A binder for this site had to cover exposed hydrophobic side chains while also accommodating the asparagine, histidine and glutamate beside them, all on a surface of strands and loops. The target was a Bacillus protein annotated as a preprotein translocase, possibly just one domain of it.

The target sequence: MNPHFHSSKSFKRCSCPCPPSSHKPSGPAYGAFWQTEFITVSFGDPFPFNHFGPIAGGVSLLNPTTIQFSQAGDYRVSFISTINTTLNPVFPHIPVMTIFLNNNPLANSQGDFAIQMTNSANNECLQLVGETIVTVPENSTIQLRNNSGFNKQKIVTCDNGINSLELTVTKLSK

The starting design, a 78-residue minibinder: DLLDALRAIAARLTKDEAERERARREMERVFRENGAEARLEKISATSDVAYAFYRVKKDGRKYLFMFTRDGVDYGRID

Co-folded model of the target and the binder:
């Protein structure tokens, strides 16, 4: 039995000549980064991640605290953290976690996210969540920092062996 | 398999510098034995956690590998 090759004709598109492309490199850019260790982060210090993946499009870690972006664009930056009172903070405890772009906080407190704990809840875990859209220049960095300026206290992640802090980035722009 | 071997080596990352250094050299050796070129980018040993970052090239592709006491994570970076 002789094979028959059948050429399937896709429908034609009528189009003008395309203008010269000025496209930046395109494709998905994203990353997930998280922490499973019981850690303490001092005022002003960035949060470290001990796990990551998947990543794509030039999103990676420069070091344990620093997310690197090769592609410019608008990115959704989202994090969920679980914070506890294990180290008996002074109350009110007002954890502030801040997105820093290229070592600067975002304008107008766009990246400043907080909760307030007015009295002790021994060894409990509370969630602090933040999400925003950030215009990221080419070859930029992002960190999440303890920016608890009200009383400059440490932030302590919840127990070992769970995802107590995750940050994700997703490029939204082409 | 390779990932299992890397995870086993990563389980020996510690605050002990000698043990971490031995595990680091083992990682480079295992990569080479599996057709990959690996270059240490950074080692960080702060407080309770040690981190080692490798840039790895295999089959024309580039990867970041991160070793911690919990294991190893990796992803394509090119």
């Amino acid at each position: 039995m002789n094979p028959h090759f059948h050429s399937s004709k896709s429908f034609k598109r009528c189009s003008c000549p395309c203008p010269p492309s000025s496209h930046k490199p395109s494709g998905p850019a994203y990353g997930a980064f998280w922490q499973t260790e019981f850690i303490t982060v001092s005022f002003g210090d960035p949060f470290p991640f001990n796990h990551f993946g998947p990543i794509a499009g030039g999103v990676s870690l420069l070091n344990p605290t620093t997310i690197q972006f090769s592609q410019a664009g608008d990115y959704r930056v989202s994090f969920i953290s679980t914070i506890n009172t294990t180290l008996n903070p002074v109350f009110p405890h007002i954890p502030v976690m801040t997105i820093f772009l290229n070592n600067n906080p975002l304008a107008n407190s766009q990246g400043d996210f907080a909760i307030q704990m007015t009295n002790s809840a021994n060894n409990e875990c509370l969630q602090l969540v933040g999400e925003t859209i950030v215009t990221v220049p080419e070859n930029s960095t992002i960190q999440l920092r303890n920016n608890s300026g009200f009383n400059k206290q440490k932030i302590v992640t919840c127990d070992n062996g769970i995802n107590s802090l995750e940050l994700t980035v997703t490029k939204l722009s082409k | 398999d390779l990932l299992d071997a890397l995870r086993a080596i990563a389980a020996r990352l510690t605050k002990d510098e000698a043990e971490r250094e031995r595990a680091r050299r083992e990682m480079e050796r295992v990569f080479r034995e599996n057709g990959a070129e690996a270059r240490l980018e950074k080692i960080s040993a702060t407080s309770d956690v040690a981190y080692a970052f490798y840039r790895v090239k295999k089959d024309g592709r580039k990867y970041l590998f991160m070793f911690t006491r919990d294991g190893v994570d990796y992803g394509r970076i090119d």

All structures and outcomes here came from computation, and none was measured in an experiment.

The first variant changed the binder's D to N at position 48 and L to M at position 64. D48, in a loop, grazed target F38, while L64, on the third strand, rested against target F52 and L61. The result was expected to be a weaker binder than the start. No reliable complex emerged, and the effects of the two edits could not be separated.

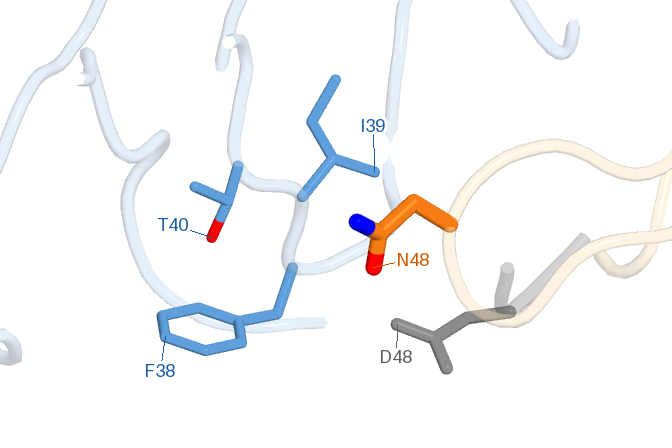
D to N at position 48 is overlaid on the earlier pose near target F38, I39 and T40, with the old side chain gray, the new one orange and the target's residues blue. Throughout, dashed lines are the polar contacts of just the one model drawn; the description keeps to bonds found in a majority of the models.

Next came D to S at position 70. This loop aspartate hydrogen-bonded to target T36 and H51, leaned on that histidine and lay close to target E37. The variant was expected to be a far stronger binder, and it became the best design so far. S70 hydrogen-bonded to target N50 and H51, and binder T68 gained a hydrogen bond to the N50 backbone. Serine probably relieved the repulsion between two carboxylates while keeping a small polar group in place.

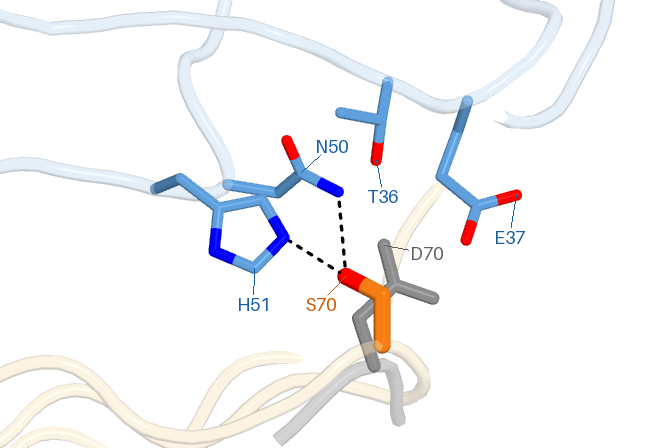
D to S at position 70 is shown with target T36, E37, N50 and H51.

On that background, T to E at position 46 altered a first-strand residue that had no lasting contact with the target. A far weaker binder was expected, and the edit was set aside. The complex could not be modelled with confidence, and the contacts offered no explanation.

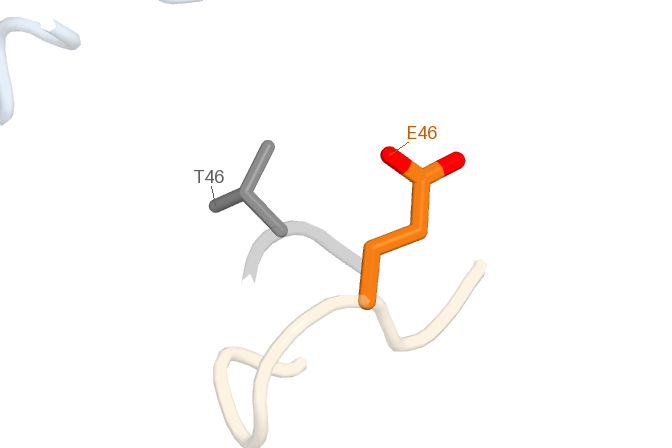
T to E at position 46 is overlaid on the earlier pose, with no target residue near enough to draw.

Another variant paired S to G at position 47 with D to S at position 73. Loop residue S47 made no consistent contact, whereas D73, on the fourth strand, hydrogen-bonded to target H51 and lay against H51 and F52. This was expected to be a much weaker binder than the best design so far. Its placement was uncertain, and either edit could have been responsible.

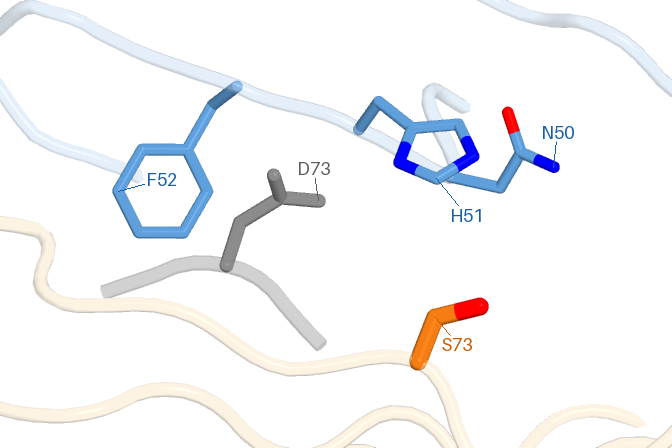
D to S at position 73 is overlaid on the earlier pose beside target N50, H51 and F52.

Two arginines then went in, S to R at position 70 and Y to R at position 74. S70 had hydrogen-bonded to target N50 and H51, and Y74 had only brushed target F52. The expectation was a far weaker binder, with no dependable pose. Arginine may have been too long for the space serine occupied, though that edit was not tested alone.

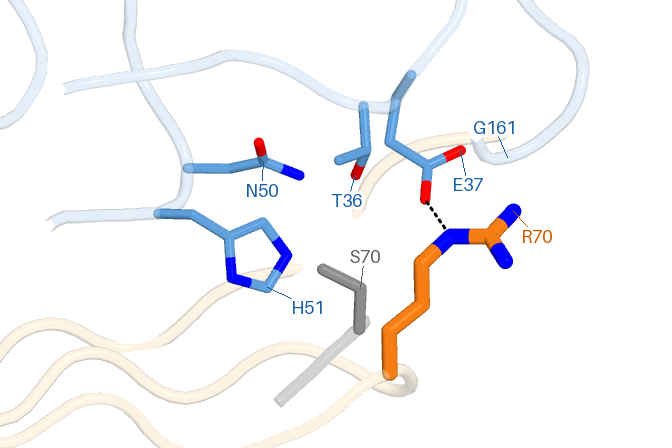
S to R at position 70 appears with target T36, E37, N50, H51 and G161.

Y to S at position 51 came together with R to M at position 69. Y51, on the second strand, lay against target P64, and loop residue R69 formed a salt bridge with target E37. This variant, too, was expected to be a much weaker binder. It yielded no trustworthy complex, plausibly because it gave up both a ring that covered the proline and the charge that complemented the glutamate.

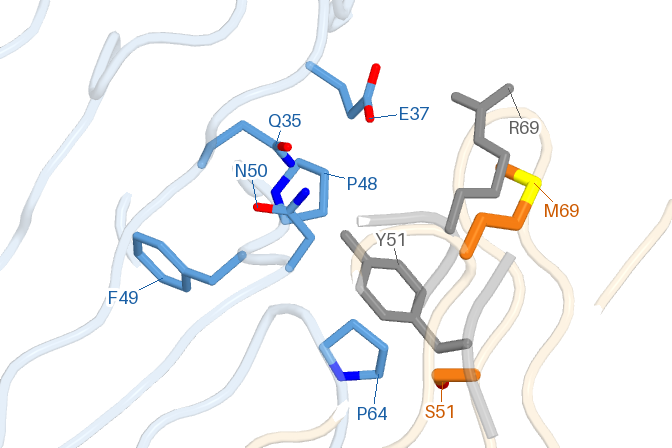
Y to S at position 51 and R to M at position 69 appear with target Q35, E37, P48, F49, N50 and P64.

S to G at position 47 was then tried alone, removing a side chain with no regular partner on the target. That was enough for a far weaker binder to be expected, again without a settled pose. Glycine may have loosened the loop, but the contacts did not account for the loss.

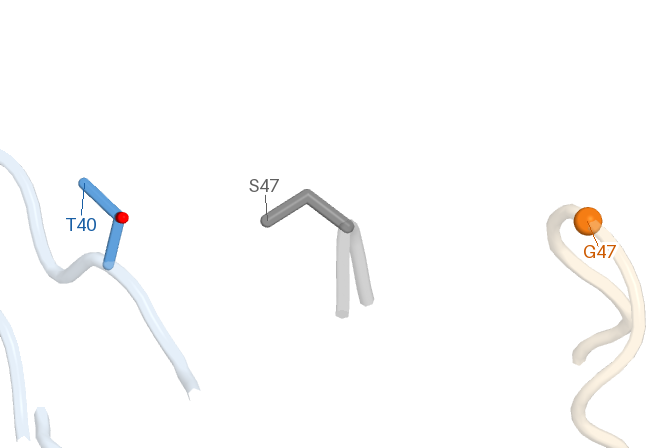
S to G at position 47 is overlaid on the earlier pose near target T40.

The same S to G at position 47 returned with F to L at position 67 and Y to F at position 74. Among the old residues, only Y74 kept even a faint contact, with target F52. The combination was expected to be a weaker binder than the best design so far. F74 still skimmed F52, but the binder shifted. Its Y51 reached target N63, and its S70 met target E37 and bonded through its backbone to target N50. Meanwhile binder L64 left target L61, and T68 lost its packing and hydrogen bond with N50, losses that may have outweighed the gains.

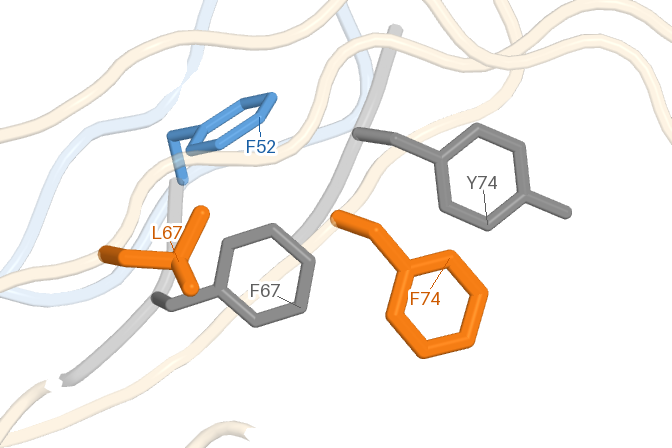
Y to F at position 74 and F to L at position 67 are shown with target F52.

The next variant combined T to E at position 46, M to L at position 66 and D to S at position 73. T46 had no stable contact, M66 on the third strand spanned target N50, H51, F52 and L61, and D73 engaged H51 and F52. A much weaker binder was expected. In a shifted pose, S73 kept the aspartate's contacts and added a hydrogen bond to the target F52 backbone, but L66 reached only N50 and F52. Leucine's shorter reach may have contributed, as may E46, which still had no partner.

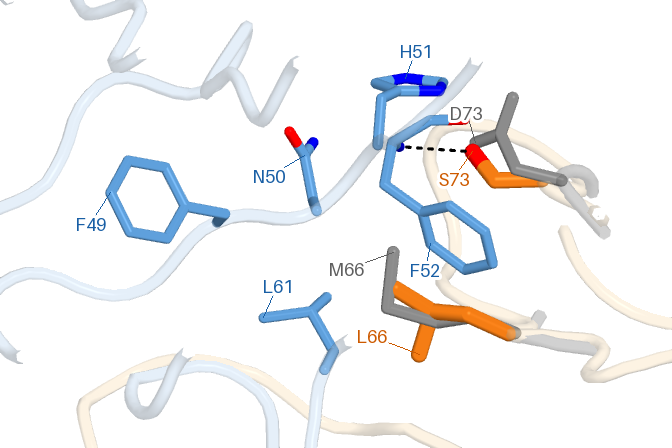
M to L at position 66 and D to S at position 73 appear with target F49, N50, H51, F52 and L61.

Y to W at position 51 was joined by Y to F at position 74 and R to I at position 76. Y51 had covered target P64, while Y74 and R76 lightly touched target F52 and I55, respectively. The variant was expected to be a far weaker binder and could not be placed reliably. Tryptophan might have been too bulky beside the proline, but its effect was not isolated.

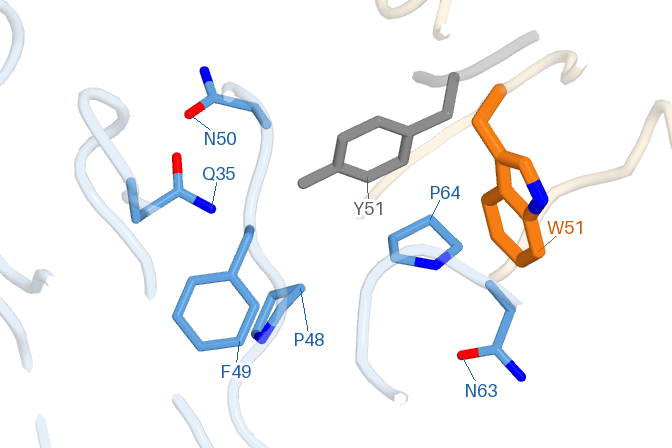
Y to W at position 51 is shown with target Q35, P48, F49, N50, N63 and P64.

T to E at position 46 and D to S at position 73 were then combined with D to G at position 48. Of the old residues, only D73 held the target steadily, at H51 and F52. This variant was expected to be a stronger binder, and all three edits passed into the best design so far. E46 and G48 made no lasting contacts, while S73 kept those of D73 and bonded to the target F52 backbone. As the pose moved, binder R69 packed against target E37 and S70 hydrogen-bonded to it, although binder F53, L64 and M66 lost touch with target P64, L61 and H51, respectively. Since E46 and S73 had both appeared in poorer variants, G48 may have let the loop accommodate them.

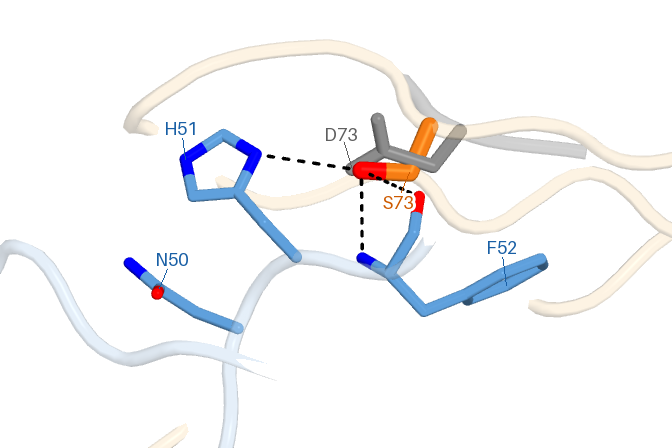
D to S at position 73 is shown beside target N50, H51 and F52.

Two fourth-strand glycines were replaced next, G to H at position 71 and G to W at position 75. G71 had just reached target H51, and G75 had grazed target F52 and I55. The outcome was a design expected to be a far weaker binder. No convincing pose was found, perhaps because this strand left too little room for large rings.

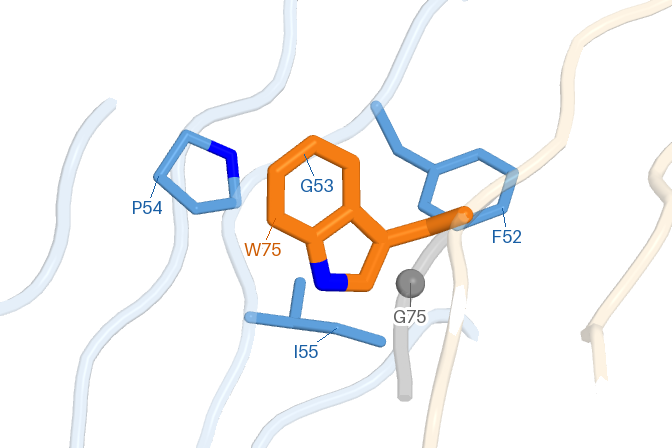
G to W at position 75 appears with target F52, G53, P54 and I55.

M to L at position 66 was then made by itself, at a point when the methionine touched target N50, F52 and L61. A weaker binder was expected, so methionine stayed. L66 kept N50 and F52 but lost L61, suggesting that a branched side chain could not span the patch as the longer, flexible one did.

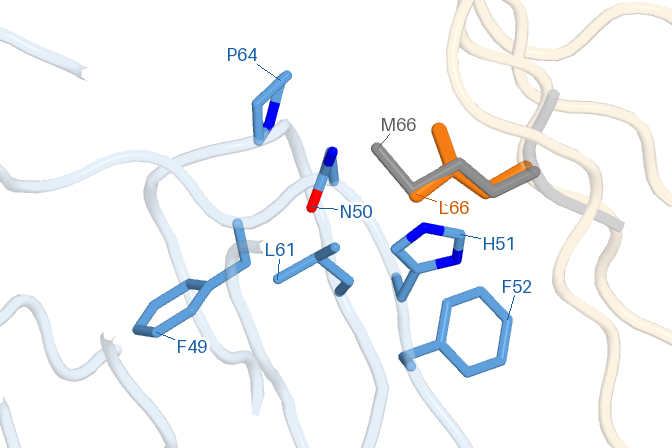
M to L at position 66 is shown with target F49, N50, H51, F52, L61 and P64.

S to M at position 47 accompanied F to D at position 53. S47 by then brushed target P48 and T65, and F53, on the second strand, rested on target L61 and N63. Together they gave what was expected to be a much weaker binder, with no clear pose. A carboxylate beside leucine would probably be costly to bury, although the larger loop residue could also have mattered.

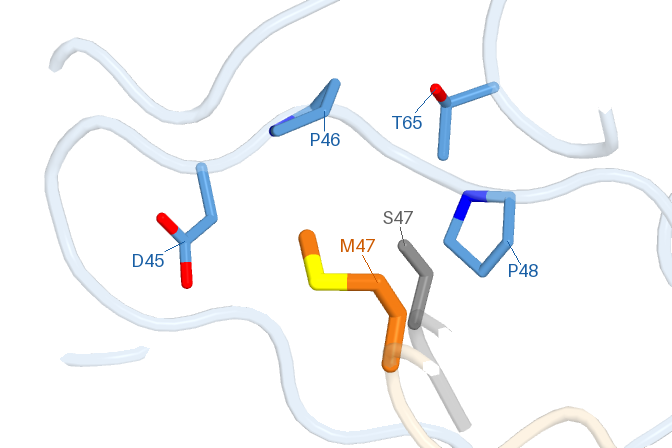
S to M at position 47 appears with target D45, P46, P48 and T65.

S to H at position 73 replaced a serine that nestled against target H51 and F52, hydrogen-bonding to the former and to the backbone of the latter. The variant was expected to be a far weaker binder. Its binding mode was unresolved, but a ring probably did not fit where the smaller aspartate and serine had.

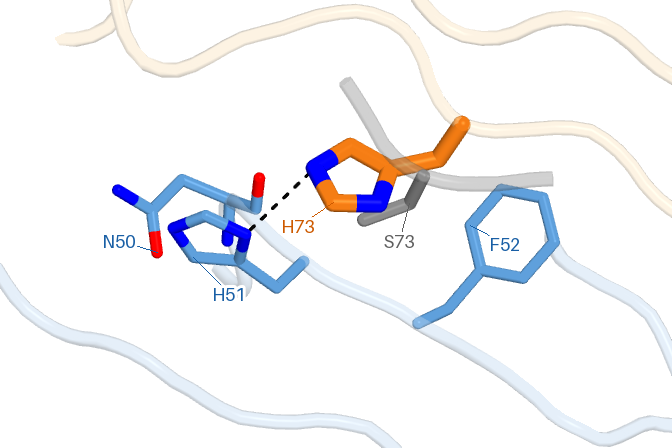
S to H at position 73 is shown with target N50, H51 and F52.

S to M at position 70 was paired with I to Y at position 77. S70 touched target E37 and hydrogen-bonded to E37 and N50, while loop residue I77 scarcely reached target I55. Here a much weaker binder was expected, and the complex was again uncertain. Methionine lacks the hydroxyl suited to such bonds, a likely cost, though the tyrosine's share remained unknown.

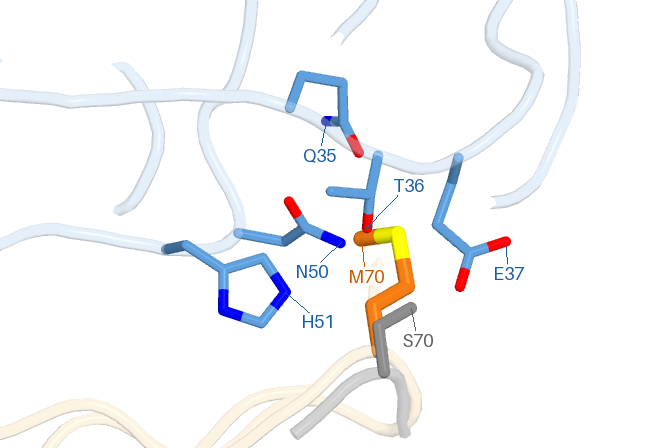
S to M at position 70 is overlaid on the earlier pose near target Q35, T36, E37, N50 and H51.

K to D at position 15 came with F to L at position 53. K15 sat in a loop without a steady target partner, and F53 lay against target L61 and N63. The variant was expected to be a stronger binder, and both edits were kept. L53 only skimmed target L61, L62 and N63, but binder Y51 gained contact with N63, and M66 regained target H51. A smaller hydrophobic residue may have let its neighbours settle closer, although the charge reversal could also have contributed.

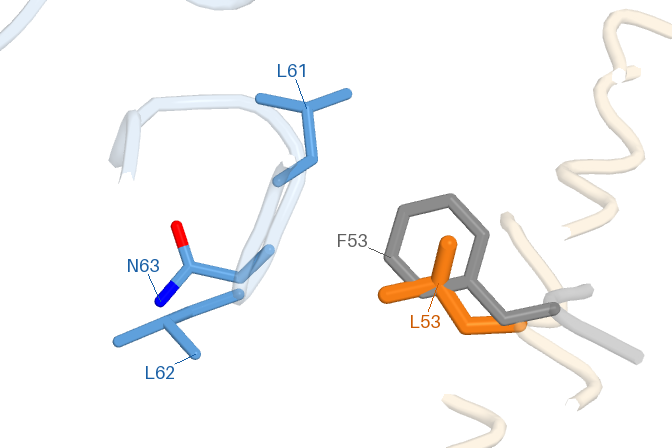
F to L at position 53 is shown with target L61, L62 and N63.

That variant was the best overall, carrying D15, E46, G48, L53, S70 and S73. It had a confidently modelled interface and was expected to be a far stronger binder than the start.

Its sequence: DLLDALRAIAARLTDDEAERERARREMERVFRENGAEARLEKISAESGVAYALYRVKKDGRKYLFMFTRSGVSYGRID

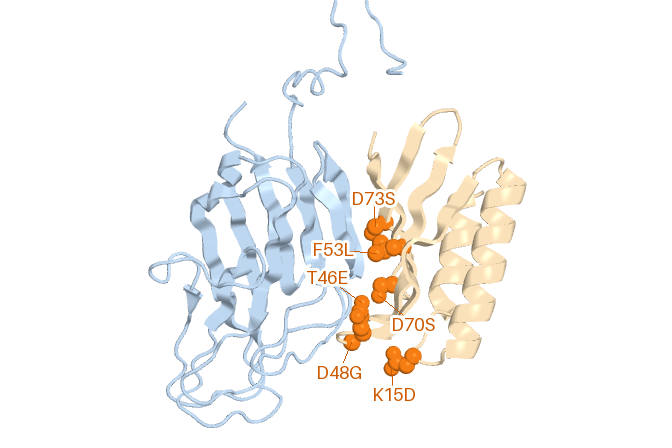
The whole final complex is shown with the target pale blue, the binder pale orange and the side chains that differ from the start as orange spheres.

For this target, the predictions favored a hydrophobic sheet face bordered by small polar residues. On the binder's second strand, V49 covered target P48 and P64, and the Y51 ring covered N63 and P64. On the third, L64 met target F52 and I55, while the long, flexible M66 spanned N50, H51, F52 and L61. Along the polar border, binder T68 and S73 bonded to the target backbone at N50 and F52, respectively, S70 bonded to target E37 and N50, and positively charged R69 paired with E37.

The predictions argued against an acid at binder position 70, leucine at 66, histidine at 73 and glycine at 47. Less directly, because those edits came in combinations, they also disfavored long side chains at 70, rings at 71 and 75, an acid at 53, and replacing Y51 and R69. Glutamate at 46 was favored only alongside G48 and S73, so even a position without a steady contact had to be judged together with the rest of the binder.